# Editing a minibinder against a prophage protein from Bizionia paragorgiae

Target sequence: MSNLNRKQALVPKMYCRFFGHQYQVSKQVTEFVYEYKCCKCKKEVTTNSKGGLTELTTQSREINAVLEHIHYRRQLKIKGAPIAE

Starting binder: SNADAKLIRYQMLRLQALAALEKYGPKSKLANKAVNVALRHGRRMMRVLDKAAEEAEAGRGTGEWDEDEIAKVTRELEREMKKIEKELEAEAAQ

Backbone model:
Amino acid sequence: MSNLNRKQALVPKMYCRFFGHQYQVSKQVTEFVYEYKCCKCKKEVTTNSKGGLTELTTQSREINAVLEHIHYRRQLKIKGAPIAE
Amino acid sequence: SNADAKLIRYQMLRLQALAALEKYGPKSKLANKAVNVALRHGRRMMRVLDKAAEEAEAGRGTGEWDEDEIAKVTRELEREMKKIEKELEAEAAQ
Repeated sequence: MSNLNRKQALVPKMYCRFFGHQYQVSKQVTEFVYEYKCCKCKKEVTTNSKGGLTELTTQSREINAVLEHIHYRRQLKIKGAPIAE
Repeated sequence: SNADAKLIRYQMLRLQALAALEKYGPKSKLANKAVNVALRHGRRMMRVLDKAAEEAEAGRGTGEWDEDEIAKVTRELEREMKKIEKELEAEAAQ
């Protein structure tokens, strides 16, 4: 594969417009709520109310942080042991 | 337990608040209010759970959650969210 073929690759945003995003899980917030990041254009998304994905904004990050804390407390109580880092 | 079900209910109400922003746009004052209400009640919920853990560590309790307070926070959030949804629908009908 030549360097020219790499330079002919679409910019990340144009690539995603043609081929769709390639999301990877970046954080599990709860058993039902996740955060994802596209490995191409780096767009971040989170679980929405329709069973799909919506853009990860400052507001949704704050709500997810609250959910993550609550989830942590739930997991400690259910399992009975601390999950130490 | 009933407390655990109420905490799952909070997750659904969070999705409802974010859905309001999706539907009415980021400049909607009422949609932003819904998100802020969800955040405020979420922080109240965090304090309830943290208090139980702190009291257990201090030897003042068994670590049991205050299920009545959890239910109260969830019920108040539900009531505020329904009110905001009605206001959003009324505003959109104009």

All structures and outcomes here are computed predictions, untested by experiment.

## The interface around the target's Leu67 and Ile70

Step 1 changes Leu7 to Ala and Arg14 to Leu in the binder's first helix, and the result is far superior by the score. Arg14 lay against the target's Val33, Ile63 and Leu67 and hydrogen-bonded to its Asn64; Leu14 nestles among target Ile63, Val66 and Leu67. Ala7 keeps target Arg74 but loses Ile70. Leucine plausibly suits this nonpolar patch better than a charged arginine, although neither edit is tested alone. Both enter the template, the best design so far.

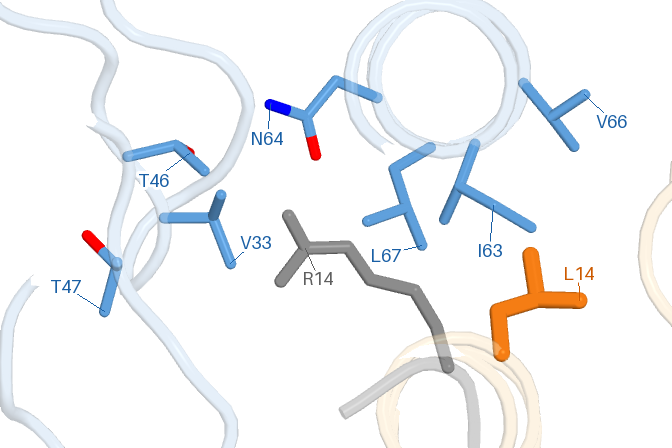
Arg14 to Leu, with the old side chain gray, the new one orange, and target residues including Ile63, Asn64, Val66 and Leu67 blue. Here and below, any dashes link polar atoms that lie close in one sampled model; the text goes by what most predictions agree on, which may be fewer bonds.

Step 2 combines Gln11 to Asn with Leu49 to Trp, and the modelled interaction gets much weaker. Gln11 hydrogen-bonded to target Thr30, while Leu49, in the second helix, met target Ile70 and Arg73. The variant cannot be placed reliably on the target, so crowding by tryptophan is only a guess.

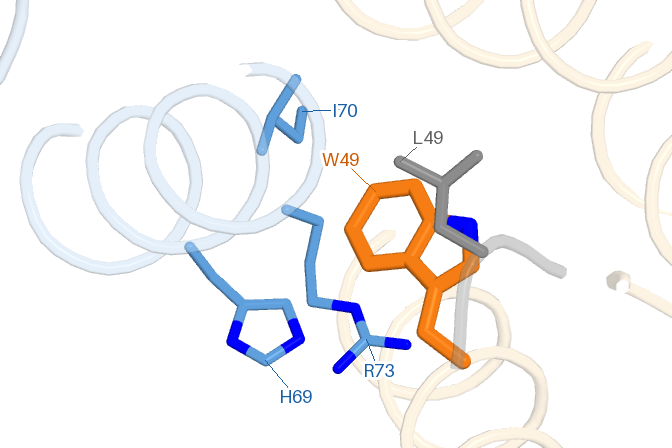
Leu49 to Trp beside target His69, Ile70 and Arg73.

Step 3 pairs Gln11 to Asn with Asp50 to Ala and is inferior by the score. The shorter Asn11 touches target Leu67 and Ile70 but makes no hydrogen bond to Thr30. Ala50 gives up aspartate's hydrogen bond to target His69 and salt bridge to Arg73. Either residue's lost polar contacts could be responsible.

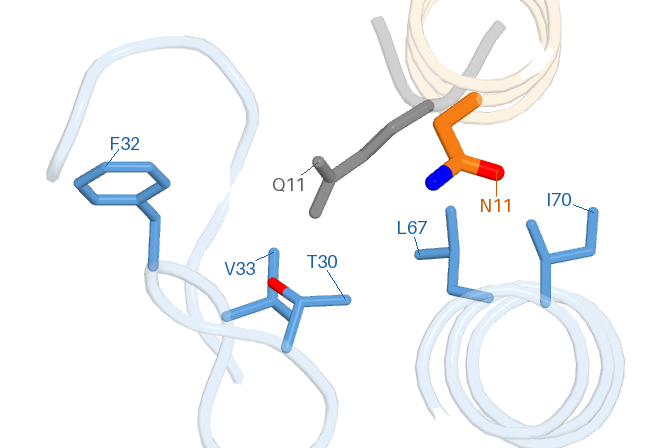
Gln11 to Asn near target Thr30, Leu67 and Ile70.

## The rim near the target's Thr54 and Glu62

In step 4, Glu22 to Phe in the first helix weakens the modelled interaction. Glutamate only grazed target Asn48 and Thr54, whereas phenylalanine rests against Thr54. The closer contact brings no benefit, perhaps because this polar edge is a poor home for a hydrophobic ring.

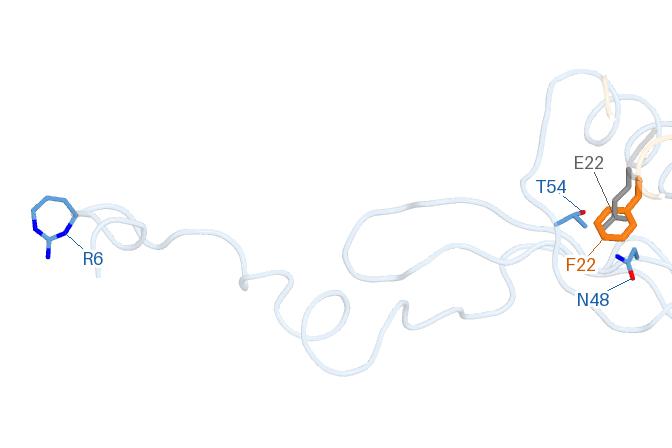
Glu22 to Phe near target Asn48 and Thr54.

Step 5, Leu39 to Met in the second helix, leaves the score about level. Methionine keeps leucine's contacts with target Glu62 and Ile63 and adds Val66. Either nonpolar side chain seems adequate, and the template retains leucine.

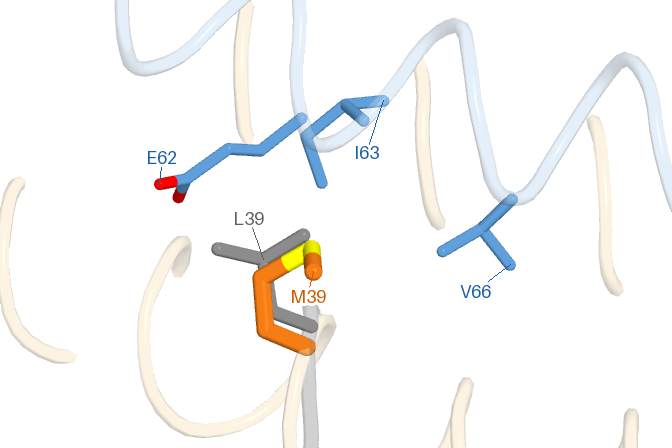
Leu39 to Met beside target Glu62, Ile63 and Val66.

Step 6 introduces Ile8 to Phe and Glu22 to Leu, giving a design inferior by the score. Ile8 brushed target Arg74, but Phe8 finds no lasting partner, and Leu22 merely skims target Thr54. Both edits probably expose hydrophobic surface while burying little.

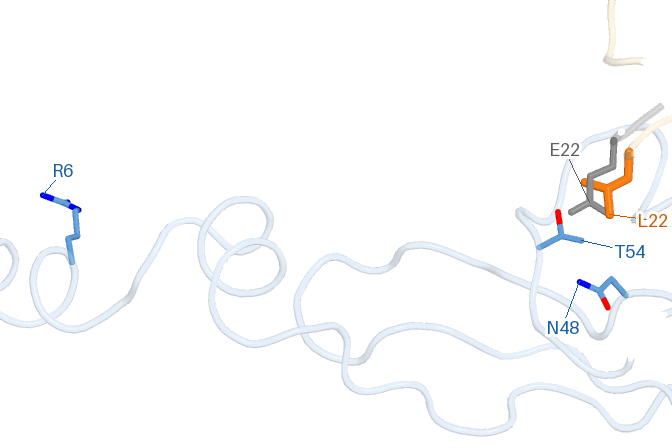
Glu22 to Leu near target Asn48 and Thr54.

## The target helix from His69 to Arg74

With Ala7 to Phe and Glu85 to Gln in step 7, the modelled interaction gets stronger. Alanine reached only target Arg74; the ring also covers Ile70. Binder position 85, in the third helix, has no consistent contact with the target in either form. Filling the space beside target Ile70 is therefore the likelier cause, though it is not isolated. Both edits join the template.

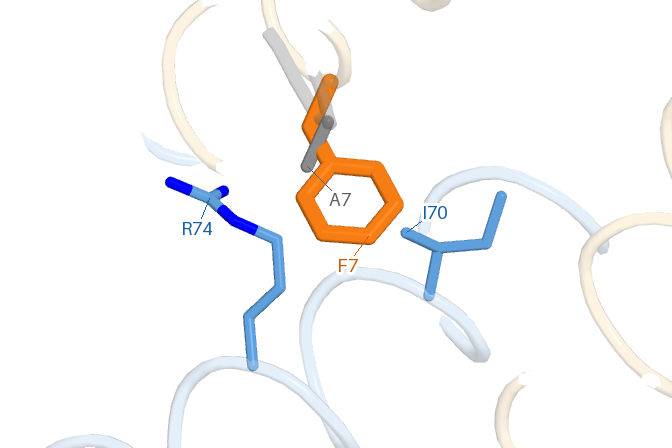
Ala7 to Phe beside target Ile70 and Arg74.

Step 8, Met46 to His with Asp50 to Tyr in the second helix, is far inferior by the score. Met46 spanned target Val66 and His69, but histidine keeps only the latter. Tyr50 leans on target Arg73 without the salt bridge or the hydrogen bond to His69. The combined loss of nonpolar contact and charge pairing may explain the large drop.

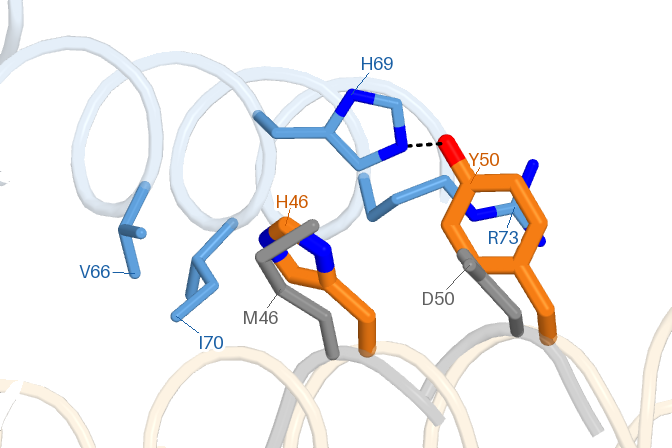
Met46 to His and Asp50 to Tyr facing target Val66, His69 and Arg73.

Step 9 changes Leu49 to Gln, and the modelled interaction weakens. Glutamine preserves contact with target Ile70 and Arg73 and adds a hydrogen bond to the Ile70 backbone. Elsewhere, binder Gln11 loses target Val33, and binder Met12 loses target Ser49. The new bond may not repay the cost of stripping water from an amide.

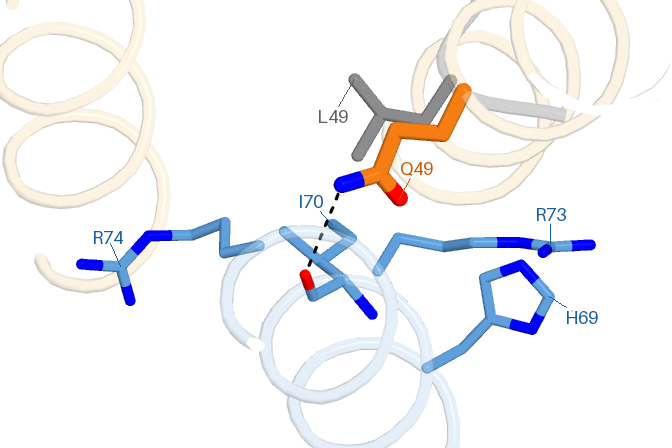
Leu49 to Gln beside target Ile70 and Arg73.

Met46 to Leu accompanies Leu49 to Gln in step 10, which proves far inferior by the score. Gln49 behaves as before, while Leu46 trades target Val66 for Ile70. Binder Leu14 also loses Val66, and binder Asp50 loses its hydrogen bond to target His69. Since Gln49 alone costs less, the branched leucine appears to be a poor substitute for flexible methionine, at least in this pairing.

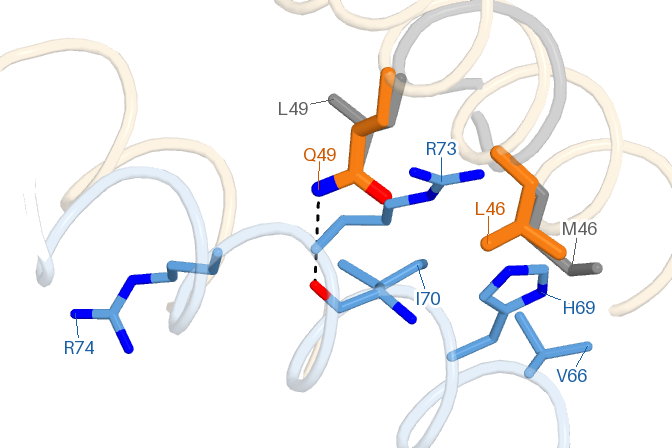
Met46 to Leu and Leu49 to Gln facing target Val66, His69, Ile70 and Arg73.

## The binder's loop and first helix

Step 11 makes Leu21 to Asn in the first helix and Gly63 to Ser in the loop, and the modelled interaction gets weaker. Leu21 sat against target Gln59, which asparagine hardly reaches. Ser63 keeps glycine's backbone hydrogen bond to target Lys77. Reduced packing at position 21 may be the cause, though serine could also strain the loop.

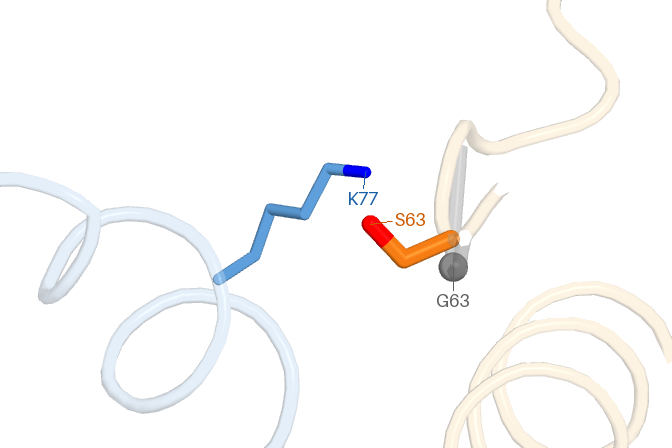
Gly63 to Ser beside target Lys77.

In step 12, Leu15 to Phe and Ala53 to Ile greatly weaken the modelled interaction. Leu15 fitted against target Phe32, Val33 and Ser49; the ring loses Phe32 and picks up Asn48 and Leu67. In the second helix, Ile53 loses alanine's contact with target Arg73. The hydrogen bonds to target Thr30 and Lys77 also vanish, suggesting that extra bulk at one or both sites unseats the binder.

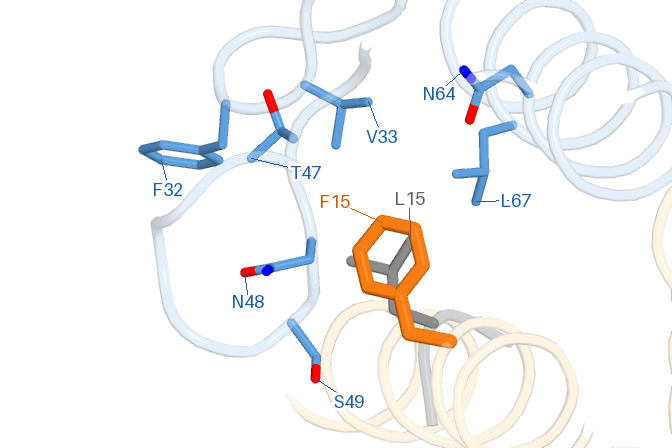
Leu15 to Phe among target Phe32, Val33, Asn48, Ser49 and Leu67.

Step 13, Tyr10 to Met, is superior by the score and becomes the template. Tyrosine lay against target Ile70, which methionine only brushes, so the contacts do not explain the gain.

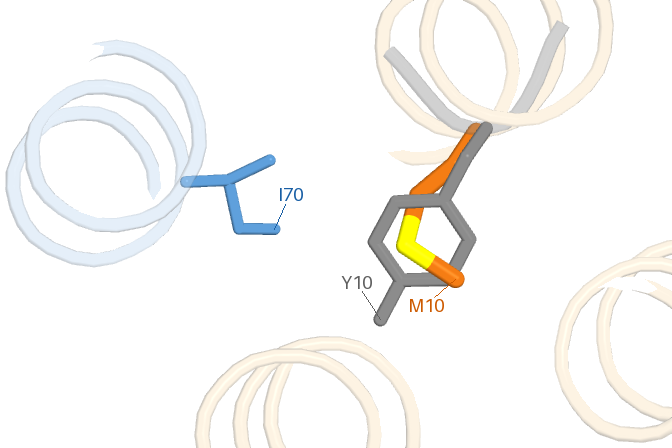
Tyr10 to Met beside target Ile70.

Step 14 joins Gln11 to Asn with Leu39 to Glu, and the modelled interaction becomes much weaker. Asn11 retains target Leu67 but loses Phe32, Val33 and the Thr30 hydrogen bond. Glu39 leaves target Ile63 and brings its negative charge close to target Glu62. Repulsion plausibly compounds the shortened reach at position 11.

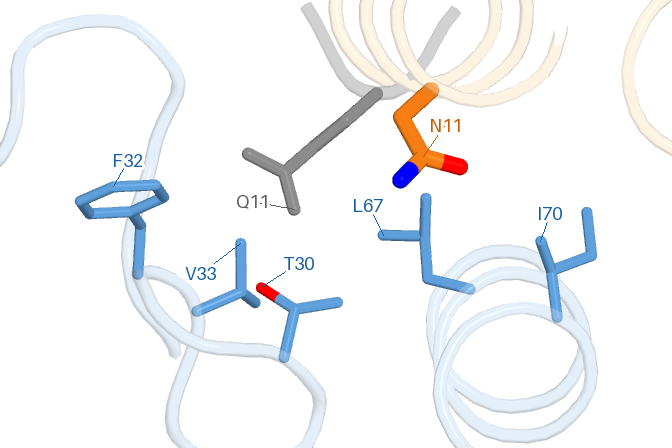
Gln11 to Asn near target Thr30, Phe32, Val33 and Leu67.

## The patch between the target's Ile70 and Arg74

Step 15, Phe7 to Leu with Arg9 to Met, is about equal to the template by the score. Leucine covers target Ile70 and Arg74 as the ring did, and neither residue at binder position 9 engages the target consistently.

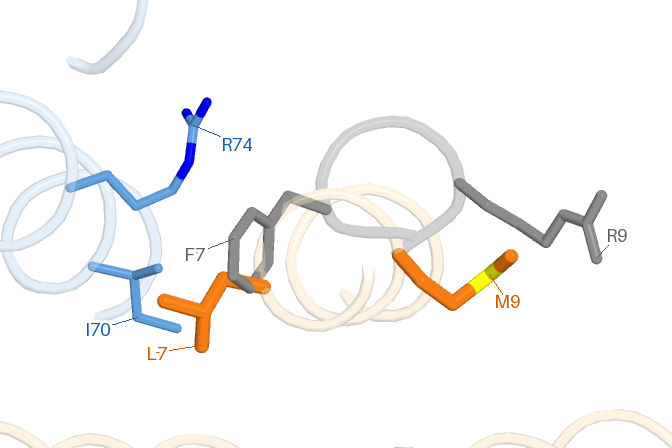
Phe7 to Leu and Arg9 to Met, with target Ile70 and Arg74.

Step 16 couples Phe7 to Leu with Thr62 to Asn, leaving the modelled interaction essentially unchanged. Leu7 again meets target Ile70 and Arg74, while binder loop position 62 has no regular partner on the target before or after.

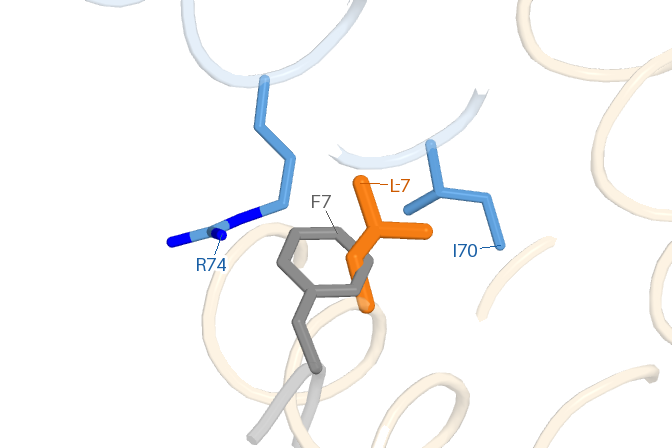
Phe7 to Leu beside target Ile70 and Arg74.

Step 17 makes Phe7 to Leu alone, and the score holds roughly steady. As in the previous two steps, binder Gln11 swaps its hydrogen bond to target Thr30 for one to the Leu67 backbone, binder Ile8 gains target Arg74, and binder Leu15 loses target Ser49. These shifts seem to balance, and the template keeps phenylalanine.

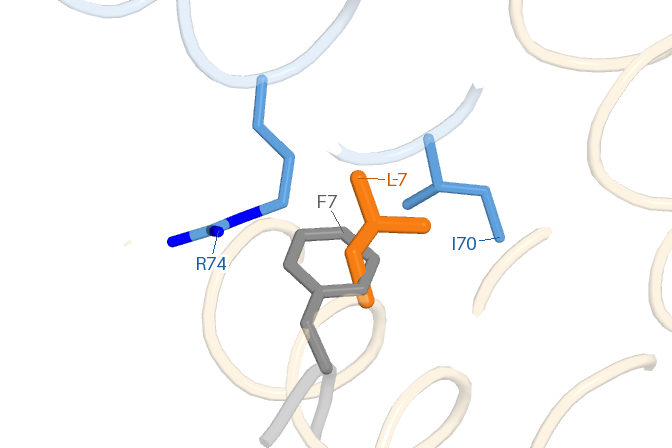
Phe7 to Leu near target Ile70 and Arg74.

## The interface as a whole

The best design is the template from step 13, far superior to the start by the score. Its net edits are Leu7 to Phe, Tyr10 to Met, Arg14 to Leu and Glu85 to Gln.

Final binder: SNADAKFIRMQMLLLQALAALEKYGPKSKLANKAVNVALRHGRRMMRVLDKAAEEAEAGRGTGEWDEDEIAKVTRELEREMKKIQKELEAEAAQ

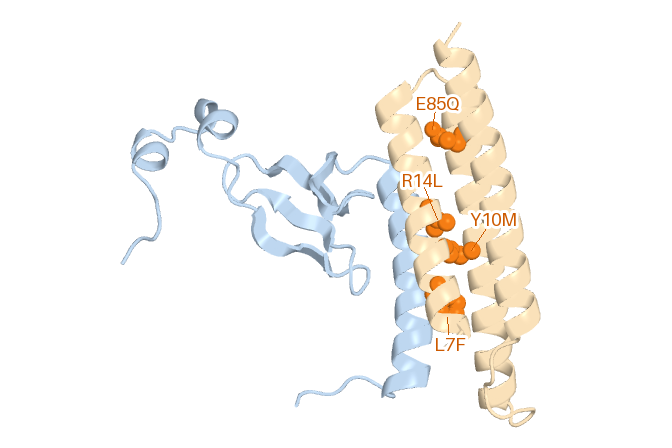
The final complex, with the target pale blue, the binder pale orange, and side chains that differ from the start as orange spheres.

The predictions favor a binder that covers the target's nonpolar stripe of Ile63, Val66, Leu67 and Ile70 with hydrophobic side chains. On the binder, that means phenylalanine or leucine at 7, leucine at 14 and 49, leucine or methionine at 39, and methionine at 46. Binder Leu15 extends this surface to the target's loops, and methionine is preferred to tyrosine at 10 for reasons that remain unclear.

Around this core, the favored designs keep polar partners: binder Asp4 with target Arg74, binder Asp50 with target His69 and Arg73, and binder Gln11 with target Thr30 or the Leu67 backbone.

The predictions disfavor glutamine at binder position 49 and phenylalanine at 22. With less certainty, because the edits come in pairs, they also argue against shortening Gln11, replacing Met46 or Asp50, making Leu21 polar, enlarging Leu15 or Ala53, and placing an acid beside the target's Glu62.